# Mutating an antibody Fv against a DUF4404 family protein

Target, a DUF4404 family protein from Cellvibrionaceae: MTTEQELHQALAKLKQVMREALGDHERDLFGDIATRIAGGHPDENVKDELAEKAVEFEVSHPTLAKTIKEVMETLKNMGV

Starting Fv: VH: QVQLVQSGAELKKPGASVKLSCKASGYTFTLYDLSWVKQATGQGLEWIGEIVPENGKAYYNEKFKGRATLTADKSTSTAYMELRSLRSEDSAVYFCARDELFYLLDIWGTGTTVTVSS VL: DIQMTQSPSSLSASVGDRVTITCKASDHLYRQLAWYQQKPGQAPRLLISGASRLQTGVPSRFSGSGTGKDYTLTISSLQPEDFATYYCQQTRSDRITFGGGTKVEIK

Computed backbone of the complex, before any changes:
């Protein structure tokens, strides 16, 4: 499995967890961050935004917060 | 090369059902979700729903919920859409399309024409 | 659901013309917008994602712009192969919706 495929798989997991955890409106607002990552060239701000979302959801949606942290770890392992 | 090859044209009577297929090749089928899109003759595009091949879960446009069923067969890399209780307004070209990840349809199937006539 | 209003519904143009198509959403898209090209008898083809990001193999005469609820597709110098119908699609919501289409015809 390539590094690019690993990122895609992590993001696909995030997509599913978001659909299970969040209402339509909350999912829509989060989708911008995911779209920027899925393009394969995340900007510096996207990592900060992910960290902010992980904190935001830590108490209310712990599985979602964990999945966001897994995406962050995947990006870190790719040198991003 | 990545492609989605759809089943051939269908001629149906009102009240019947149709089951369309969409065979994927050139990519890992379970890594991408698949959307189905309707286009009636001379009309725009209307989203029907999306199937998650990894776990078999489907999501539907409320307009088609109860009449459409989306499924996927991982062993053959094939997605299916069944539409029941056909009416004349169901006459259209039906596309499957790969969802790149977050609702961006990057690869489209060849389309299947369904004609519903009395 | 997010409604997408596309204008004009059709236009006539000559080779070499600058063509602009607009797409208005009923809610903010945060640049989560795609453009597709469709020729008769064919499936749609993805041209632009993220409001402005050209897909591989799409000619540079195509460009997209916009923010908030208002987005545009521009063809800087229309070529014979560009006569087609163009659709916008919001990619913000998983309840996918498209604009009504803009048919670009030979003048």
């Amino acid at each position: 499995m390539t590094t690019e495929q690993e990122l895609h798989q992590a993001l696909a997991k995030l997509k599913q967890v978001m659909r299970e955890a969040l209402g339509d409106h909350e999912r829509d607002l989060f989708g911008d961050i995911a779209t920027r990552i899925a393009g394969g060239h995340p900007d510096e701000n996207v990592k900060d935004e992910l960290a902010e979302k992980a904190v935001e959801f830590e108490v209310s949606h712990p599985t979602l917060a964990k999945t966001i942290k897994e995406v962050m770890e995947t990006l870190k392992n790719m040198g991003v | 090369q990545v492609q989605l090859v759809q089943s051939g044209a269908e001629l149906k009577k009102p009240g019947a059902s149709v089951k369309l297929s969409c065979k994927a090749s050139g990519y890992t089928f379970t890594l991408y979700d698949l959307s189905w899109v309707k286009q009636a003759t001379g009309q725009g595009l209307e989203w029907i729903g999306e199937i998650v091949p990894e776990n078999g879960k489907a999501y539907y446009n409320e307009k088609f919920k109860g009449r459409a069923t989306l499924t996927a067969d991982k062993s053959t890399s094939t997605a299916y859409m069944e539409l029941r209780s056909l009416r004349s307004e169901d006459s259209a070209v039906y596309f499957c399309a790969r969802d790149e990840l977050f609702y961006l349809l990057d690869i489209w199937g060849t389309g299947t024409t369904v004609t519903v006539s009395s | 659901d997010i409604q997408m209003t596309q204008s004009p519904s059709s236009l006539s143009a000559s080779v070499g013309d600058r063509v602009t198509i607009t797409c208005k959403a009923s809610d903010h898209l945060y640049r989560q917008l795609a453009w597709y090209q469709q020729k008769p008898g064919q499936a749609p083809r993805l041209l632009i994602s993220g409001a402005s990001r050209l897909q591989t193999g799409v000619p540079s005469r195509f460009s997209g712009s916009g923010t908030g609820k208002d987005y545009t597709l521009t063809i800087s110098s229309l070529q014979p192969e560009d006569f087609a119908t163009y659709y916008c699609q919001q990619t913000r919501s998983d309840r996918i919706t498209f604009g009504g289409g803009t048919k670009v015809e030979i003048k």

Binder residues carry H: or L: for the heavy or light chain, and unprefixed residues belong to the target. Numbering is sequential along each chain.

The site is helical. In the starting design, CDR-H3 residues H:L101 and H:F102 cover a patch formed by H8, L11, A12, K15 and A34. H:D33 and H:E50 form salt bridges with K15 and R19, and H:D99 also pairs with K15. CDR-L3 faces the mixed charges of D24, R27 and D28.

All structures and binding outcomes here are computed predictions, untested by experiment. Each step mutates the best design so far, called the reference, and is compared with it.

## Step 1: H:V52F

Predicted affinity rises with H:V52F in CDR-H2. Valine rests against Q16 alone, whereas phenylalanine spans Q16 and A12. Alanine's small side chain plausibly leaves room for a flat ring to lie on the helix. Nearby, H:E50 and L:D94 gain packing against R19. The variant becomes the reference.

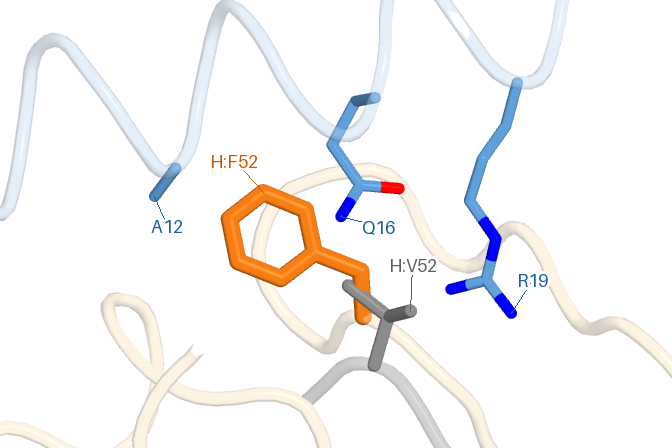
H:V52F beside A12, Q16 and R19, with the old side chain gray, the new one orange and target residues blue. These views use one predicted model apiece and draw its polar contacts as dashes; some don't hold up in repeat predictions, and the text doesn't count them.

## Step 2: H:Y32F + H:Y59M

H:Y32F + H:Y59M outperforms the reference in silico by a wide margin. In CDR-H1, H:F32 keeps the tyrosine's contact with H8. In CDR-H2, H:M59 still lies against R19 but gives up a hydrogen bond to E20, while H:F102 gains contact with T35. Flexible methionine may fit the long arginine side chain better, though this step cannot divide the credit. Both mutations are carried forward.

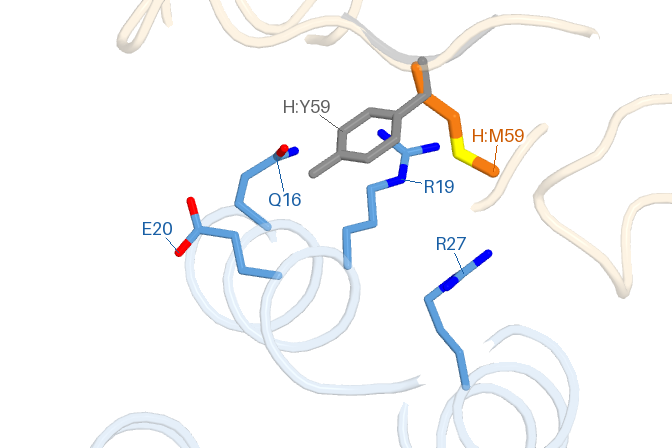
H:Y59M with Q16, R19, E20 and R27.

## Step 3: H:F52I

With H:F52I, predicted affinity falls sharply. Isoleucine touches R19 in place of A12 and Q16. The H:D33 hydrogen bond to Q16 and the H:K57 salt bridge to E20 also disappear. Hydrophobicity alone seems insufficient here: like valine, this branched side chain misses A12. The reference keeps H:F52.

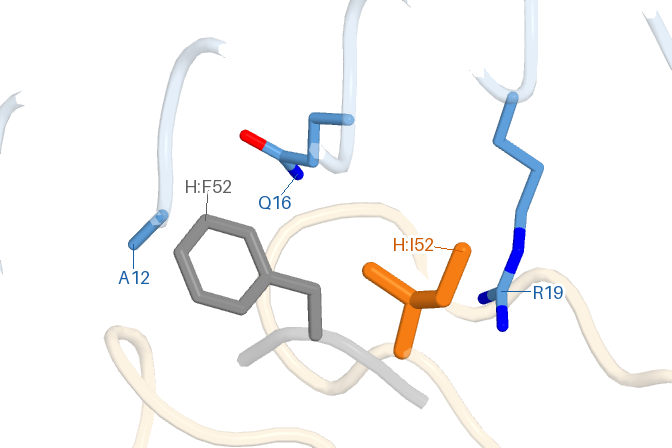
H:F52I near A12, Q16 and R19.

## Step 4: H:L31F + H:F32L

The CDR-H1 swap H:L31F + H:F32L underperforms badly in silico. H:F31 meets Q9 just as leucine does, but H:L32 loses the ring's contact with H8. CDR-H3 loosens too, with H:L101 leaving H8 and H:F102 leaving T35 and A38. A ring at H:32 may help seat both loops, although either mutation could contribute. Neither is kept.

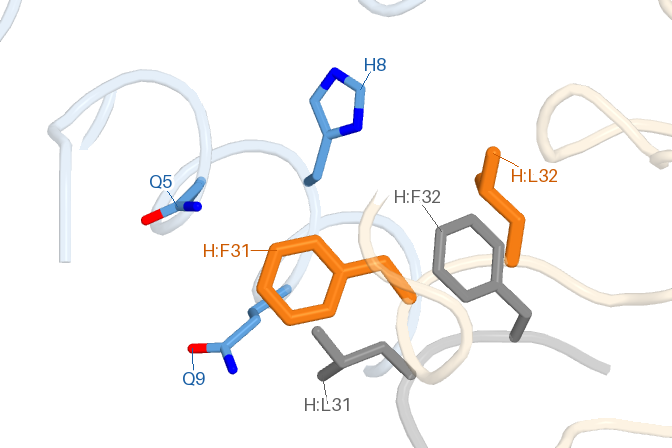
H:L31F + H:F32L with Q5, H8 and Q9.

## Step 5: H:E50A + H:K57L

Predicted affinity drops steeply for H:E50A + H:K57L. In the reference, these CDR-H2 residues complement the target's charges, H:E50 pairing with K15 and R19 and H:K57 with E20. Neither neutral replacement holds a lasting contact, and H:F52 and H:M59 lose A12 and R19, respectively. The salt bridges probably help position the surrounding packing. The pair is discarded.

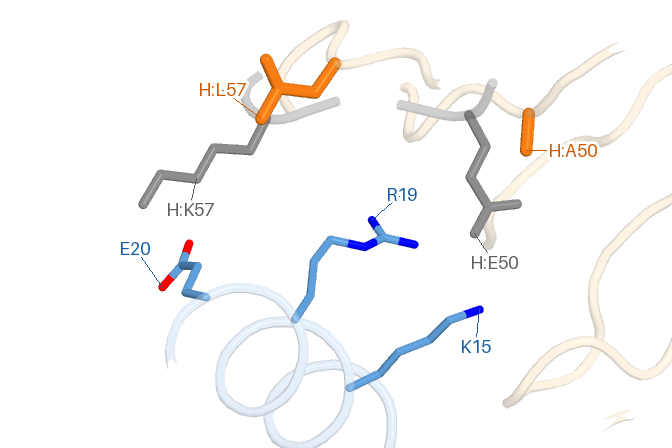
H:E50A + H:K57L opposite K15, R19 and E20.

## Step 6: H:K57Y + L:R95N

H:K57Y + L:R95N falls far behind the reference in silico. Tyrosine only grazes Q16 and R19, and the lysine's bridge to E20 is gone. In CDR-L3, arginine pairs with D24 and D28, while the shorter, neutral asparagine finds no stable partner. Removing positive charges that face target acids is the likely cost. The reference stands.

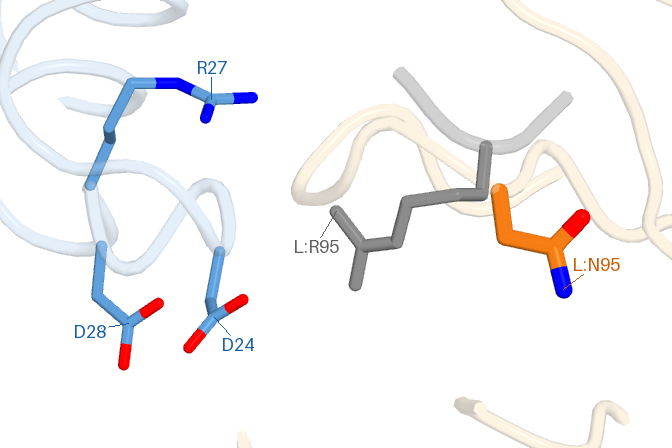
L:R95N with D24, R27 and D28.

## Step 7: H:F52D

H:F52D brings a large fall in predicted affinity. The variant cannot be placed reliably on the target, so its contacts are unknown. Aspartate presumably makes a poor substitute for the ring over A12 and Q16, being short, charged and costly to shield from water. It is not retained.

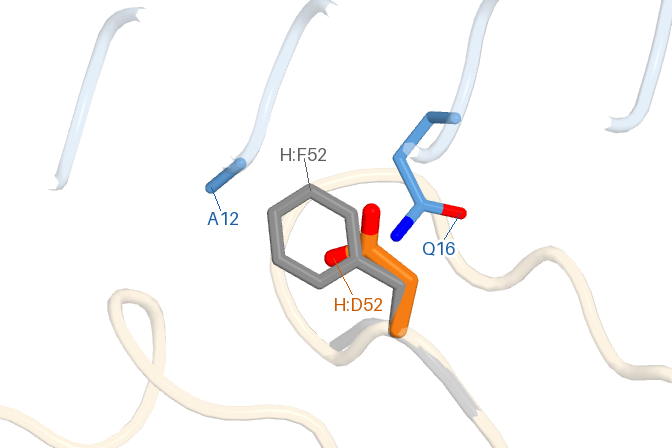
H:F52D laid onto the reference pose, with A12 and Q16.

## Step 8: H:F52Y + H:Y103W

In silico, H:F52Y + H:Y103W underperforms the reference. H:Y52 keeps Q16 but loses A12, while H:W103 in CDR-H3 lies against K15 as the tyrosine does. The added hydroxyl at H:52 may shift the ring off the alanine, but the bulkier tryptophan could also be responsible. Both mutations are dropped.

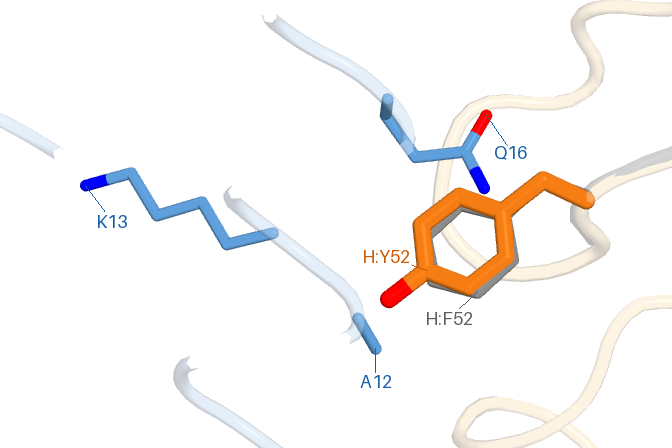
H:F52Y beside A12, K13 and Q16.

## Step 9: L:S93G + L:R95I

Predicted affinity is much lower with L:S93G + L:R95I. In the reference, L:S93 only brushes D28, whereas L:R95 bridges to D24 and D28. No dependable bound arrangement emerges for the variant, leaving only a chemical guess: isoleucine cannot pair with those acids, and glycine may make CDR-L3 more flexible. The reference is unchanged.

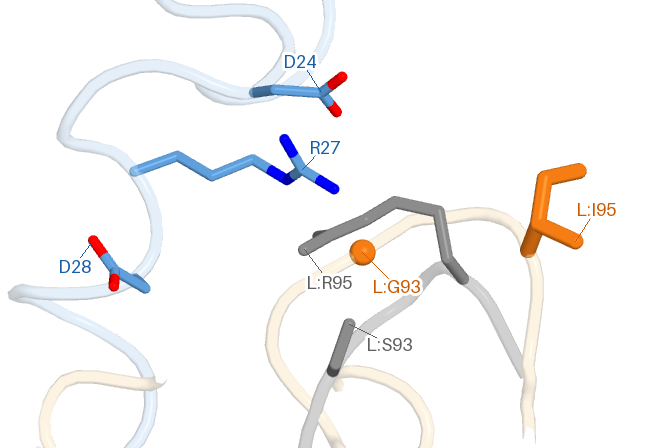
L:S93G + L:R95I with D24, R27 and D28.

## Step 10: H:L31Y + L:R95K

H:L31Y + L:R95K underperforms heavily in silico. Tyrosine preserves the packing against Q9 and adds a hydrogen bond to it. Lysine, despite its charge, does not maintain the arginine's bridges to D24 and D28, and H:F102 loses T35 and A38. Arginine's reach and broad guanidinium group may matter, though its effect is not isolated. Neither mutation goes forward.

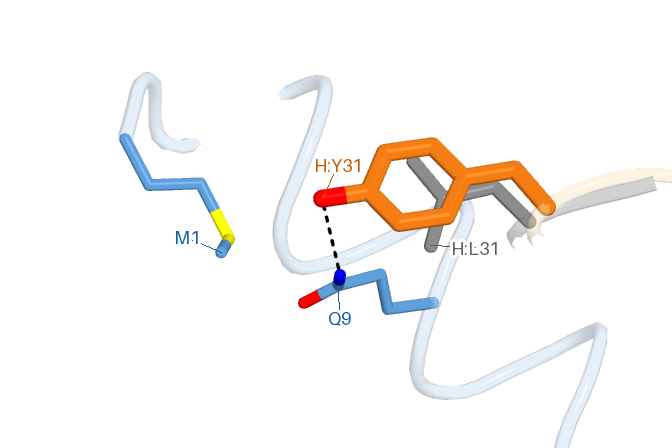
H:L31Y near M1 and Q9.

## Step 11: H:D33N + L:R92K

For H:D33N + L:R92K, predicted affinity falls a long way. The reference uses H:D33 in CDR-H1 to pair with K15 and R19 and hydrogen bond to Q16, and L:R92 in CDR-L3 to pair with D32. The variant's placement is too uncertain to assign contacts. Neutralizing an acid beside the target's basic residues is a plausible cause, as is the shorter reach of lysine. Both are set aside.

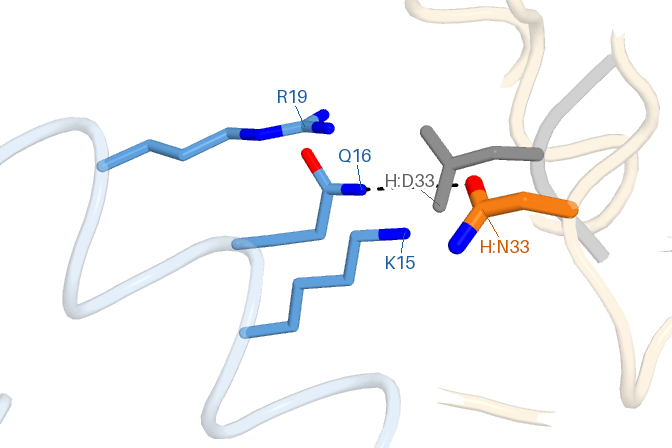
H:D33N with K15, Q16 and R19.

## Step 12: H:F102Y + L:Y30R

A large loss of predicted affinity follows H:F102Y + L:Y30R. The CDR-H3 ring retains A34 and A38 but leaves K15 and T35, perhaps because a hydroxyl fits this largely nonpolar patch poorly. In CDR-L1, L:R30 turns a glancing contact with D32 into a salt bridge, yet L:R92 loses its own. D32 thus merely changes partners. The reference stays.

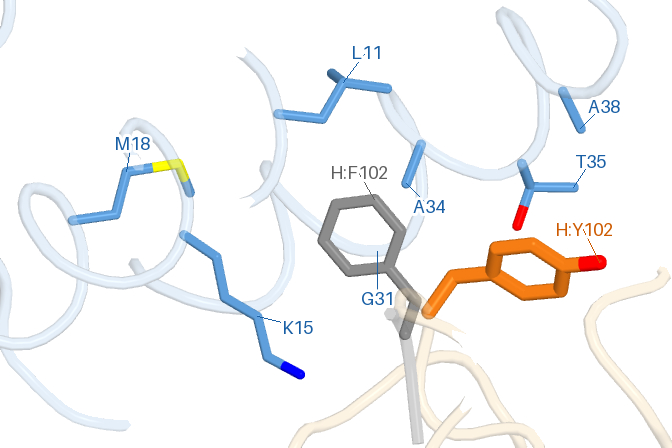
H:F102Y among L11, K15, M18, A34, T35 and A38.

## Step 13: H:L31I + L:Q32K

H:L31I + L:Q32K strongly underperforms in silico. Isoleucine keeps Q9 and adds packing and a backbone hydrogen bond with H8. L:32 in CDR-L1 stays marginal, skimming D32 and T35 as glutamine and G31 and T35 as lysine. Elsewhere, H:F102 loses A38 and L:D94 approaches the like-charged D24. These mixed changes do not clearly explain so large a loss. The pair is dropped.

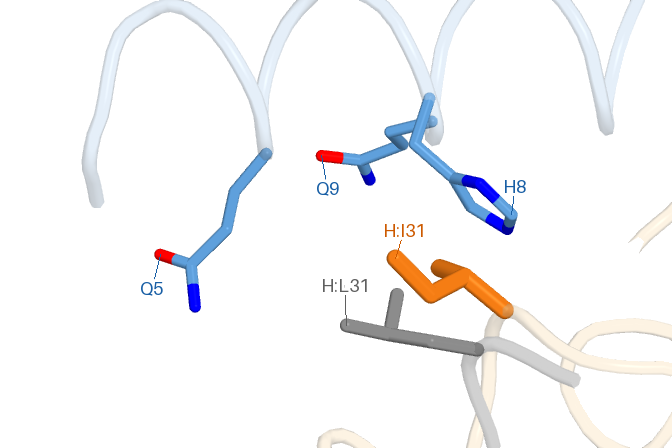
H:L31I beside Q5, H8 and Q9.

## Step 14: L:S93R

L:S93R lowers predicted affinity sharply. Where serine hardly reaches D28, arginine packs against it and forms a salt bridge. However, neighboring L:D94 loses its bridge to R19, and H:F52 loses A12. The new pairing may pull the Fv away from more valuable contacts. Serine is retained.

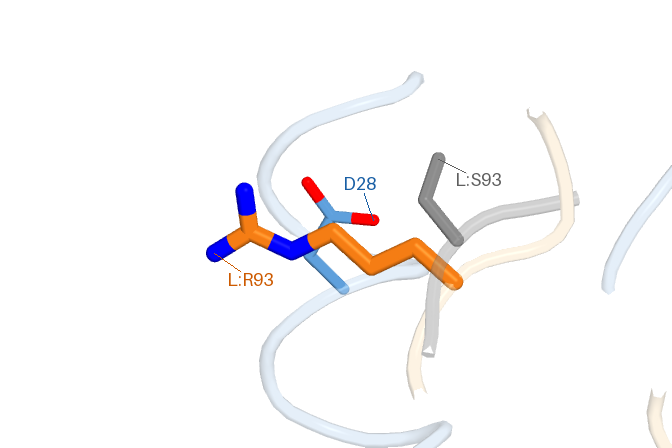
L:S93R next to D28.

## Step 15: H:N55D

With H:N55D in CDR-H2, the design trails far behind the reference in silico. Asparagine makes only faint contact with Q16, whereas aspartate puts a negative charge near E20. Repulsion is the likely explanation, and it may also account for H:F52 leaving A12 and L:R92 leaving D32. The mutation is not kept.

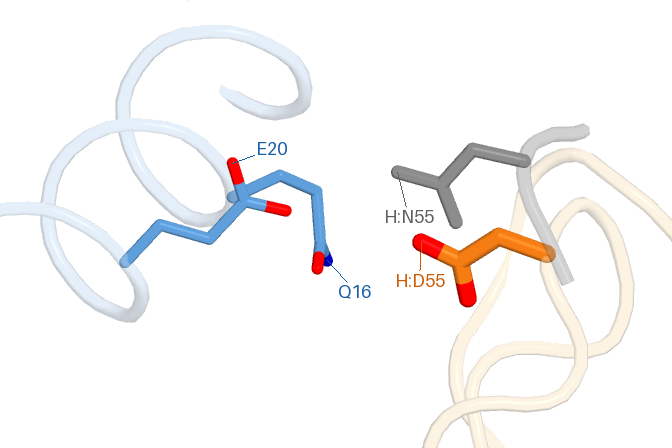
H:N55D with Q16 and E20.

## Step 16: H:M59Y

Predicted affinity falls on restoring the starting tyrosine with H:M59Y. Both side chains lie against R19, and L:Q32 regains a hydrogen bond to T35, so the contacts do not explain the decline. As a single reversion, it does show that the predictions prefer methionine in this background. H:M59 stays.

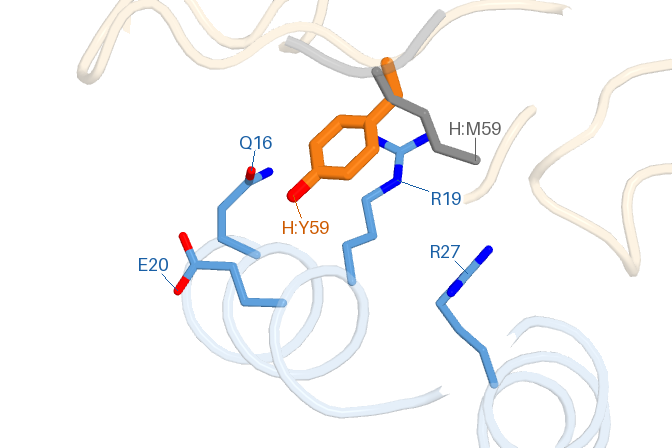
H:M59Y near Q16, R19, E20 and R27.

## Final design: H:Y32F + H:V52F + H:Y59M

The best design is the reference set in step 2. It far outperforms the starting Fv in silico, and its interface is modelled with confidence.

Final Fv: VH: QVQLVQSGAELKKPGASVKLSCKASGYTFTLFDLSWVKQATGQGLEWIGEIFPENGKAMYNEKFKGRATLTADKSTSTAYMELRSLRSEDSAVYFCARDELFYLLDIWGTGTTVTVSS VL: DIQMTQSPSSLSASVGDRVTITCKASDHLYRQLAWYQQKPGQAPRLLISGASRLQTGVPSRFSGSGTGKDYTLTISSLQPEDFATYYCQQTRSDRITFGGGTKVEIK

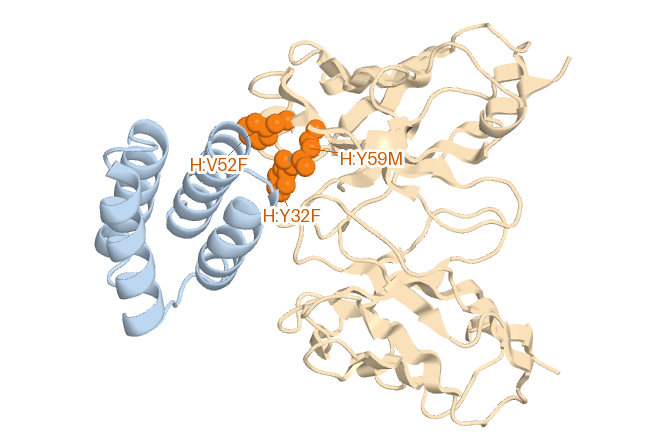
The final complex, with the target pale blue, the binder pale orange and side chains that differ from the start as orange spheres.

## What this target wants from a binder

The predictions favor a close match to the target's charges. Acids at H:33, H:50 and H:99 meet the basic K15 and R19 patch, and L:D94 pairs with R19 and R27. H:K57 faces E20, L:R92 faces D32, and L:R95 spans D24 and D28. Every variant replacing L:R95 fares much worse, although each carries a second mutation.

For packing, they favor phenylalanine at H:52 over A12 and Q16 and methionine at H:59 along R19, both supported by single mutations. Evidence for H:F32 against H8 and H:F102 between K15 and the A34 to A38 stretch comes from paired mutations. H:L101 and H:Y103 complete this surface.

The predictions disfavor branched or acidic residues at H:52, an acid at H:55 near E20, and combinations that neutralize established salt bridges. New bonds to Q9, D28 or D32 bring no net gain in these variants, where each comes with the loss of existing contacts.